User: What surface does this minibinder cover on its target, F-box/FBD/LRR-repeat protein At5g56420-like isoform X1 from Arachis?

The target sequence, possibly a single domain, is: MVEAHLDILHNDIKYIGWVPHLLHALRETKFLALKGYTALCLFSAPAFEFHRLLNLELDVPCFNTNFLLNFLHNSHVLETLVIHDISRDKYFRPLEYDGTAPPTMVPNCVTSHLKSFEFRGYEDSAGEREFIAYLLQRGLALKTVTIHLKYVFNQETKYDIVSELSAIPRGSATCQLNFIDQNAVEHGMNSH

The 64-residue starting binder is: MSEDRTRVRLYLRGPRADLEAVLDLVLRLADEIPGLDVDINVNGRIVRFRNSKLDAERTYEIVD

Predicted starting complex, target first:
């Protein structure tokens, strides 16, 4: 049983060449977390297959649906997916994703294995909504989907997001869609 | 003042052979990244590589 967490703390793409080699050495892991800027190093890399990966956590500094779908196509037995959209870095310049267009068939893990999906840092972008809609509609084994709402959204915006996402048809009859409302106010203090 | 250093953190848990393969790979690739700082947590033990950025020489230190 192997667990691996990789964290590149700078937006410095000089690692693009060697990070894929490191991930290839980790291809048999059951748990993988790619934190910080690590996923960007894969935008120009060949695809890897993960035959035993059950849990994937991705920080995404540049949200890209094709990157995510290709990763899912290569993660054949994935049961738990956590996406953290960190693209709000105001000084970050997006890299182009160089991967091929994903296959048109639904990833095997999405139809057969994925039970839990969590989205953090939701920006309410069209790409994010389309990806969440895809998982809700195609995720036949999903039991829970959890969306974290940012404290910076006002209550009307939060209500609109909840209403829109709740209206998406679910391929899994037992799928529960949960929203976590993040508040930055410290409990027990009169600050602000 | 050390904002130019390259920071990578690894947390690895698993069989000894897999962990040794990853450490060997990091050592082989160290020449490609001047000024590399790698912190590796291997089954709870911390290993640190500190690569000199200025002289093309490398210093590796192991800390608890």

Expert: It covers a strand near the target's N-terminus and the helical surface beside it. The binder's first strand pairs with that strand through backbone hydrogen bonds, while its first helix rests against target W18, L22 and L26. All structures and binding changes here are computed, not measured.

User: Each round mutates the parent sequence, the best binder so far. What do L10→N and I33→T do?

Expert: Binder L10, on the first strand, touches target L6 and L22, and loop residue I33 meets target Y15 and W18. Predicted affinity is far lower. No reliable binding arrangement emerges, possibly because polar asparagine suits that greasy patch poorly.

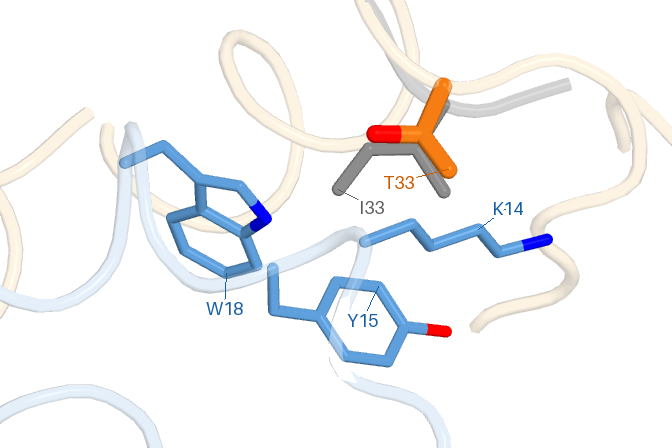
I33→T is overlaid on the parent's pose near target K14, Y15 and W18, with the old side chain gray, the new one orange and target residues blue. Here and below, any dashes link polar atoms that lie close in one sampled model; the discussion ignores those that don't recur across predictions.

User: What about R9→L, L10→F and L25→E?

Expert: Binder R9 forms a salt bridge with target D7, while L10 and helix residue L25 both touch target L22. Computed binding goes down. Leucine keeps the backbone bond but loses the salt bridge, phenylalanine retains the old partners, and glutamate meets target A25 instead. Losing a charge pair and putting a charge near nonpolar residues may both cost something.

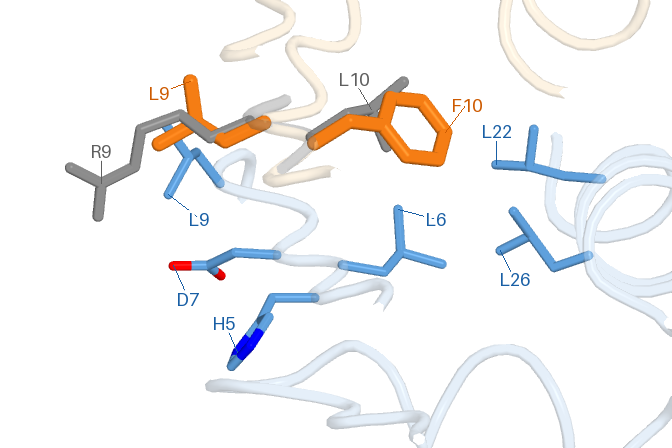
R9→L and L10→F are shown with target L6, D7, L9 and L22.

User: And L10→M, L25→A and I33→F?

Expert: The two leucines share target L22, and I33 lies against target Y15 and W18. Predicted affinity is about the same, so the parent sequence stays. Methionine reaches target L6, L22 and L26, alanine meets target A25, and phenylalanine covers target G17, W18 and H21. One set of nonpolar contacts seems to substitute for another.

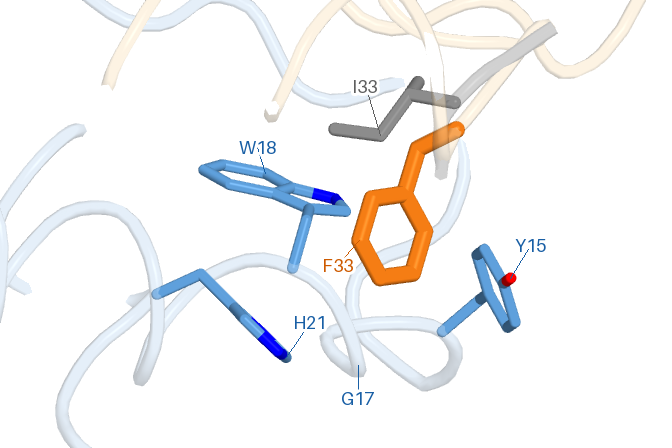
I33→F appears by target G17, W18 and H21, with the old binder overlaid on the new pose.

User: How do D18→L and E32→N fare?

Expert: Both sit in the binder's first helix, with no consistent target contact. The pair is expected to hurt. Leucine picks up target V2 and asparagine finds no partner, so the contacts don't explain the decline.

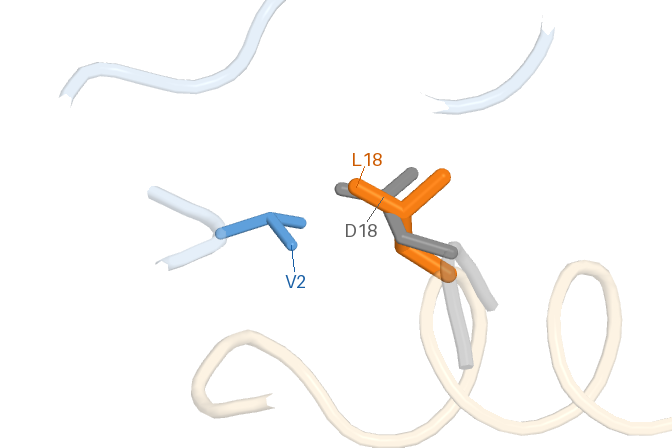
D18→L is shown beside target V2.

User: What happens with E3→A and L12→R?

Expert: The binder's E3 is a loop residue without a regular partner, whereas L12, on the first strand, rests on target A4. Computed binding drops sharply. The binder cannot be placed with confidence, plausibly because a long, charged arginine fits badly at a small nonpolar site.

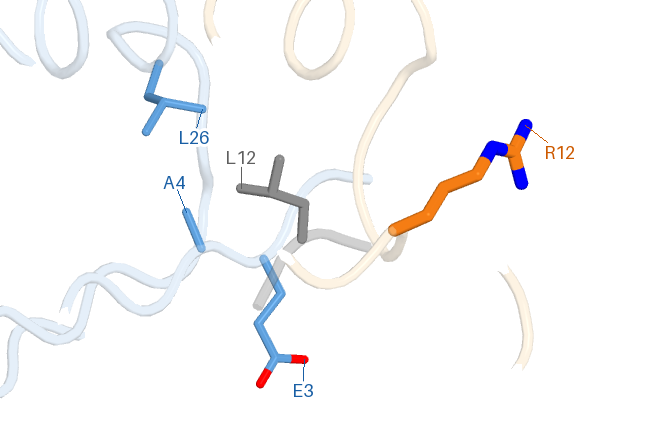
L12→R is overlaid on the parent's pose near target E3, A4 and L26.

User: What if I33→T comes with L36→I?

Expert: Binder I33 contacts target Y15 and W18, and L36, on the second strand, grazes target Y15. Predicted affinity is higher, and this becomes the parent sequence. I36 now leans on target W18, T33 brushes that ring, and binder V26 gains target L22. Rearranged packing around the tryptophan may explain the gain. Threonine's acceptance here also casts suspicion on L10→N in the first round.

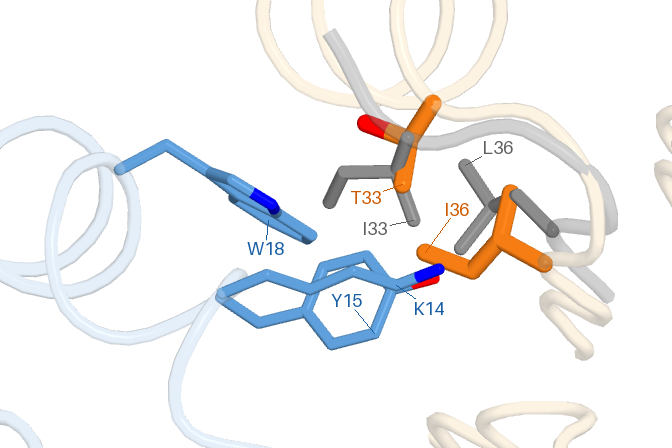
I33→T and L36→I are shown with target K14, Y15 and W18.

User: What do Y11→D and R13→A do?

Expert: On the binder's first strand, Y11 lies against target E3 and H5, and R13 forms a salt bridge with that same glutamate. Computed binding goes down. Backbone bonds to target E3 and H5 survive, but the salt bridge, the ring's packing and a backbone bond to target V2 disappear. Aspartate may also repel the target's glutamate.

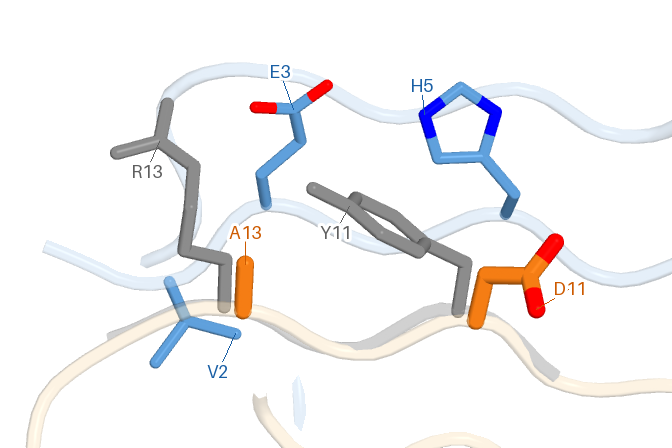
Y11→D and R13→A appear opposite target V2, E3 and H5.

User: How about R7→E with L12→N?

Expert: Binder R7 pairs its backbone with target L9 and rests against it, while L12 covers target A4. These mutations are expected to hurt badly. There is no dependable structure to inspect, but a second polar replacement at position 12 suggests that the site prefers a hydrophobic residue. The charge reversal could contribute too.

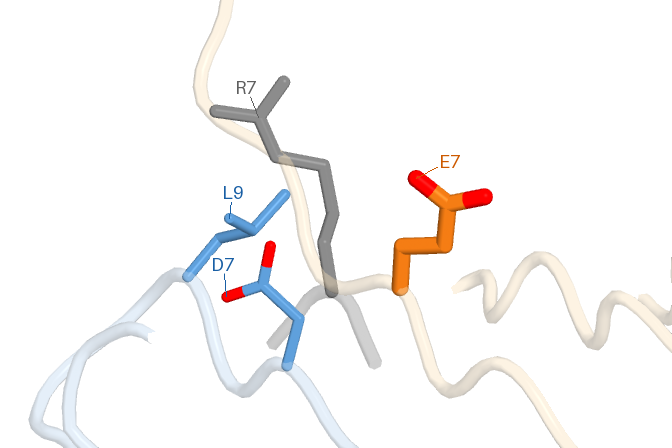
R7→E is overlaid on the parent's pose beside target D7 and L9.

User: And R7→Y with L10→Y?

Expert: These strand residues touch the target at L9 and at L6 and L22, respectively. Predicted affinity is much lower, and the binder's placement is uncertain. Tyrosine at position 10 might push a hydroxyl into a nonpolar space, although its effect cannot be separated from that of R7→Y.

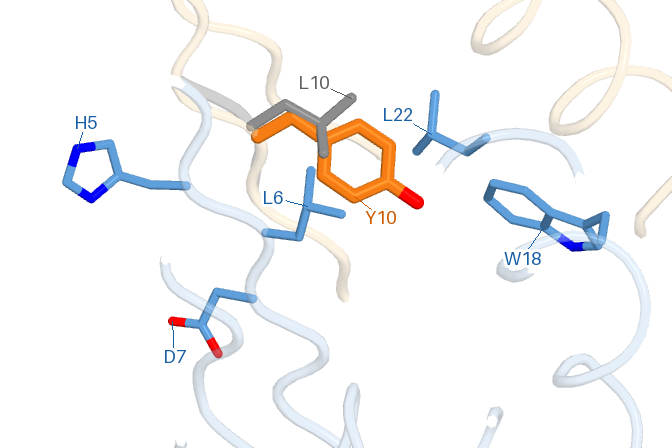
L10→Y is shown among target L6, W18 and L22.

User: What comes of L12→M and L29→S?

Expert: Binder L12 sits on target A4, and helix residue L29 on target W18. Computed binding goes up, so both mutations carry forward. Methionine lightly contacts target E3, A4 and L26, and serine still meets target W18. Binder V26 gains that tryptophan, while L10 loses target L22. A flexible nonpolar chain at 12 and a smaller residue at 29 may let the helix settle differently.

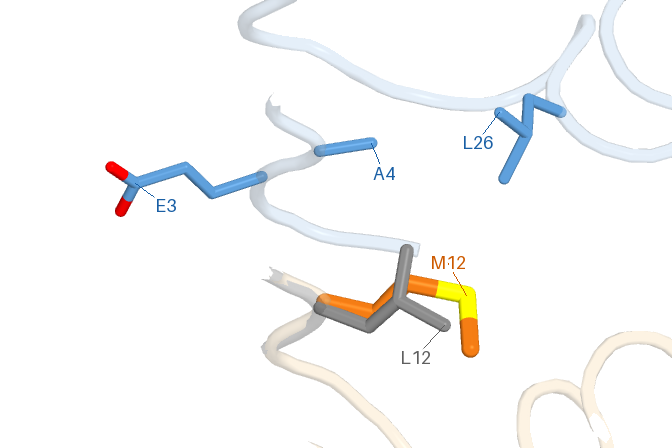
L12→M appears with target E3, A4 and L26.

User: Suppose R7→Y and L10→Y are now combined with Y11→H?

Expert: In this parent sequence, R7 touches target L9, L10 touches target L6, and Y11 spans target E3 and H5. Predicted affinity falls a long way. Again no trustworthy complex emerges, suggesting that neither histidine nor the updated parent accommodates the two tyrosines.

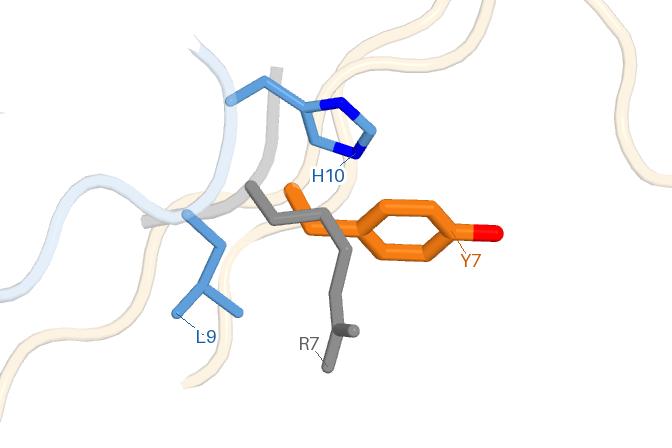
R7→Y is shown near target L9 and H10.

User: What about T6→F and M12→K?

Expert: Binder T6, early in the first strand, contacts target I16, and M12 skims target E3, A4 and L26. Computed binding goes far down, with no well-defined placement. Lysine fits the pattern of poorly tolerated polar residues at 12, though bulky phenylalanine could also crowd its neighbours.

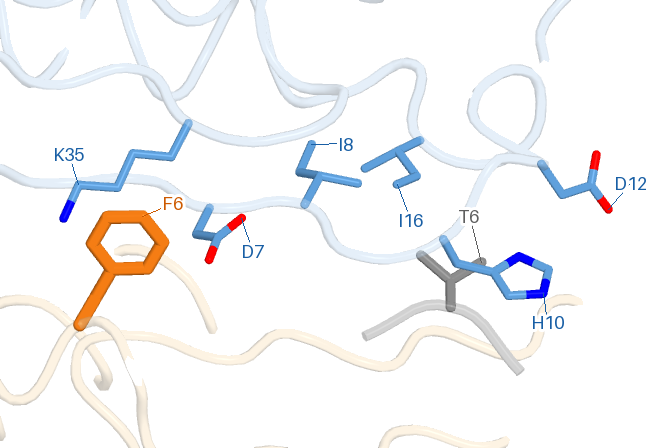
T6→F is overlaid on the parent's pose near target I8, H10, D12 and I16.

User: How do G14→V and T33→F turn out?

Expert: Both are in binder loops, where G14 grazes target V2 and T33 now hydrogen-bonds to target W18. The pair is expected to hurt greatly. Phenylalanine trades that bond for packing on target G17, W18 and H21, and the binder shifts, losing side-chain contacts with target D7, L9 and I16. Since F33 appears earlier in a neutral combination, lost glycine flexibility may matter here.

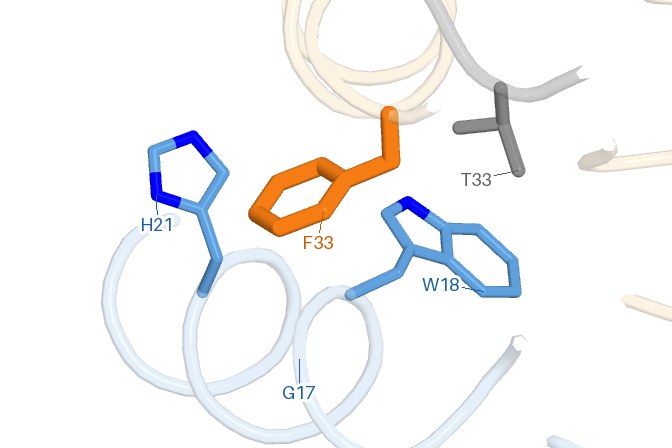
T33→F appears by target G17, W18 and H21, with the old binder overlaid on the new pose.

User: And the binder mutations E3→L and Y11→Q?

Expert: Binder E3 has no lasting contact, while Y11 lies across target E3 and H5. Predicted affinity is far lower. Leucine finds no partner, and glutamine keeps target H5 but loses target E3, as aspartate does. Helix contacts with target W18 and A25 also go. The aromatic ring may help seat the binder.

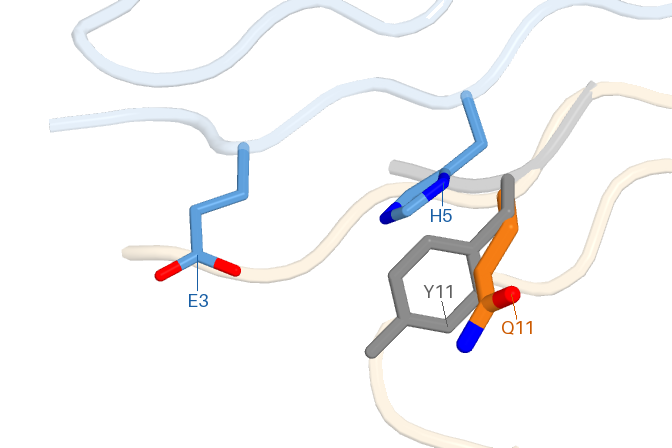
Y11→Q is shown opposite target E3 and H5.

User: What do D18→E, L19→T and D39→E do?

Expert: In the binder's helix, D18 just reaches target M1 and L19 rests against it. D39, on the second strand, has no stable contact. The trio is expected to help and joins the parent sequence. E18 lies against target M1 and hydrogen-bonds to its backbone, perhaps thanks to glutamate's extra carbon. T19 and M12 also touch that methionine, while E39 stays unengaged.

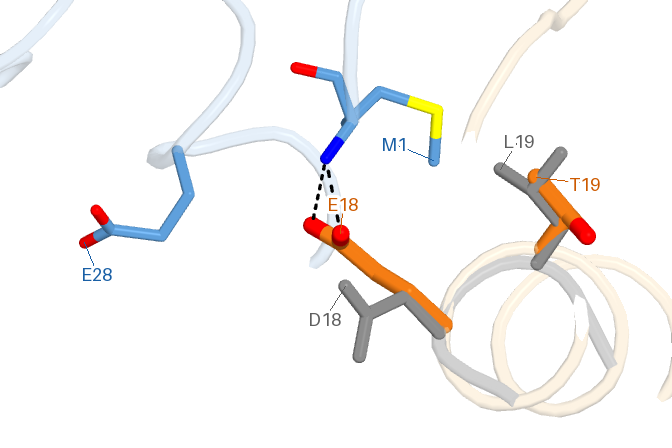
D18→E and L19→T appear with target M1 and E28.

User: What happens with V8→N and L10→V?

Expert: Binder V8 sits loosely among target L6, D7, I8 and I16, and L10 contacts target L6. Computed binding declines. Asparagine hydrogen-bonds to the target's D12 and L9 backbone, and valine meets target W18 and L22. However, the binder shifts and loses backbone bonds to target L9 and H10, so the new bonds may not repay the disturbed pairing.

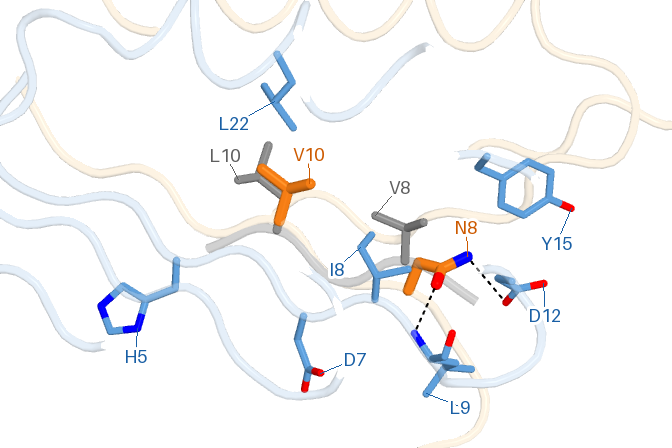
V8→N and L10→V are shown with target I8, L9, D12 and L22.

User: How about R5→K and V26→W?

Expert: Binder loop residue R5 makes a backbone hydrogen bond to target H10, and helix residue V26 nestles against target W18 and L22. Predicted affinity is much lower. Lysine only brushes target L9. Tryptophan reaches target L6, L22, A25 and L26, but the binder moves, and its T6, L10 and M12 lose their former partners. The large ring probably displaces the strand.

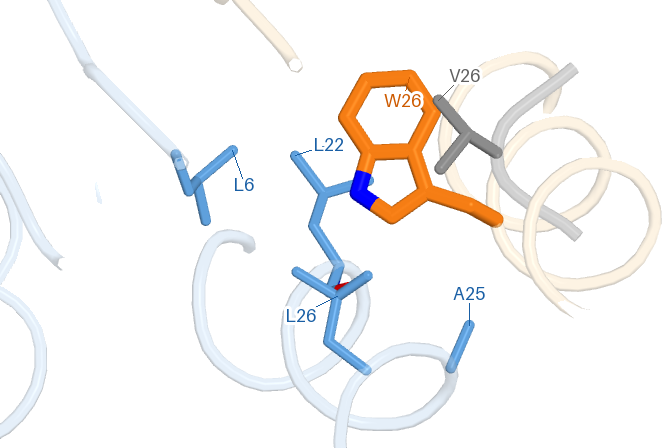
V26→W appears among target L6, L22, A25 and L26, with the old binder overlaid on the new pose.

User: And E18→A with A30→M?

Expert: Binder E18 bonds to the backbone of target M1, and A30, further along the helix, lightly touches target W18. Computed binding goes down steeply. Alanine loses the hydrogen bond, and methionine finds no steady partner. That supports a role for glutamate's reach, though added bulk at 30 could also be responsible.

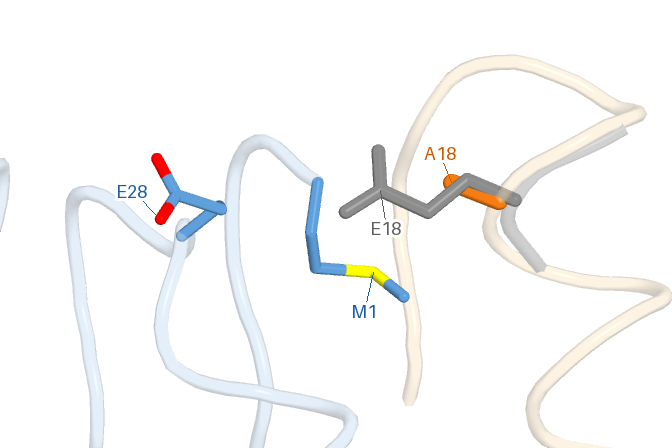
E18→A is shown near target M1 and E28.

User: Which design is best overall?

Expert: It carries L12→M, D18→E, L19→T, L29→S, I33→T, L36→I and D39→E. Its predicted affinity is far higher than the starting binder's, and its interface is modelled with confidence.

Its sequence is: MSEDRTRVRLYMRGPRAETEAVLDLVLRSADETPGIDVEINVNGRIVRFRNSKLDAERTYEIVD

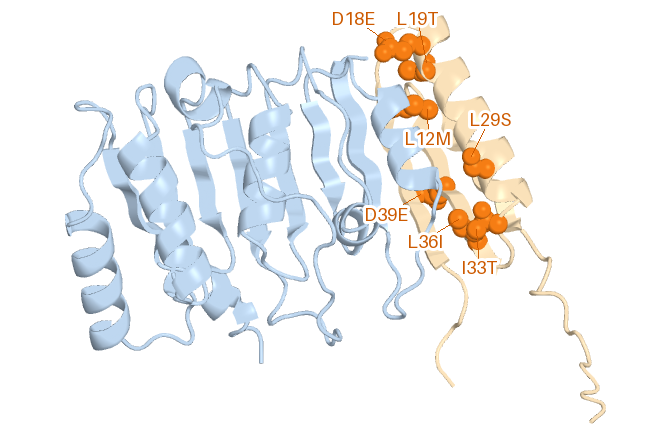
The whole final complex shows the target in pale blue, the binder in pale orange and side chains that differ from the start as orange spheres.

User: What does this target want from a binder?

Expert: The mutations come in groups, so individual preferences are inferences. The predictions favor an intact strand pairing, with binder positions 7, 9, 11 and 13 bonded to the backbones of target L9, D7, H5 and E3. Along that strand, they favor tyrosine at 11, arginine at 13 facing the target's glutamate, and leucine or methionine at 10 and 12.

On the helix, they favor glutamate at 18 reaching target M1, and compact nonpolar residues at 22 and 26 against the target's helical face. Around target W18, the preferred combination is small polar S29 and T33 with hydrophobic I36.

They disfavor polar or charged residues at 10 and 12, removing the tyrosine at 11, and bulk such as tryptophan at 26. Extra contacts are not expected to help when they pull the binder's strand out of place.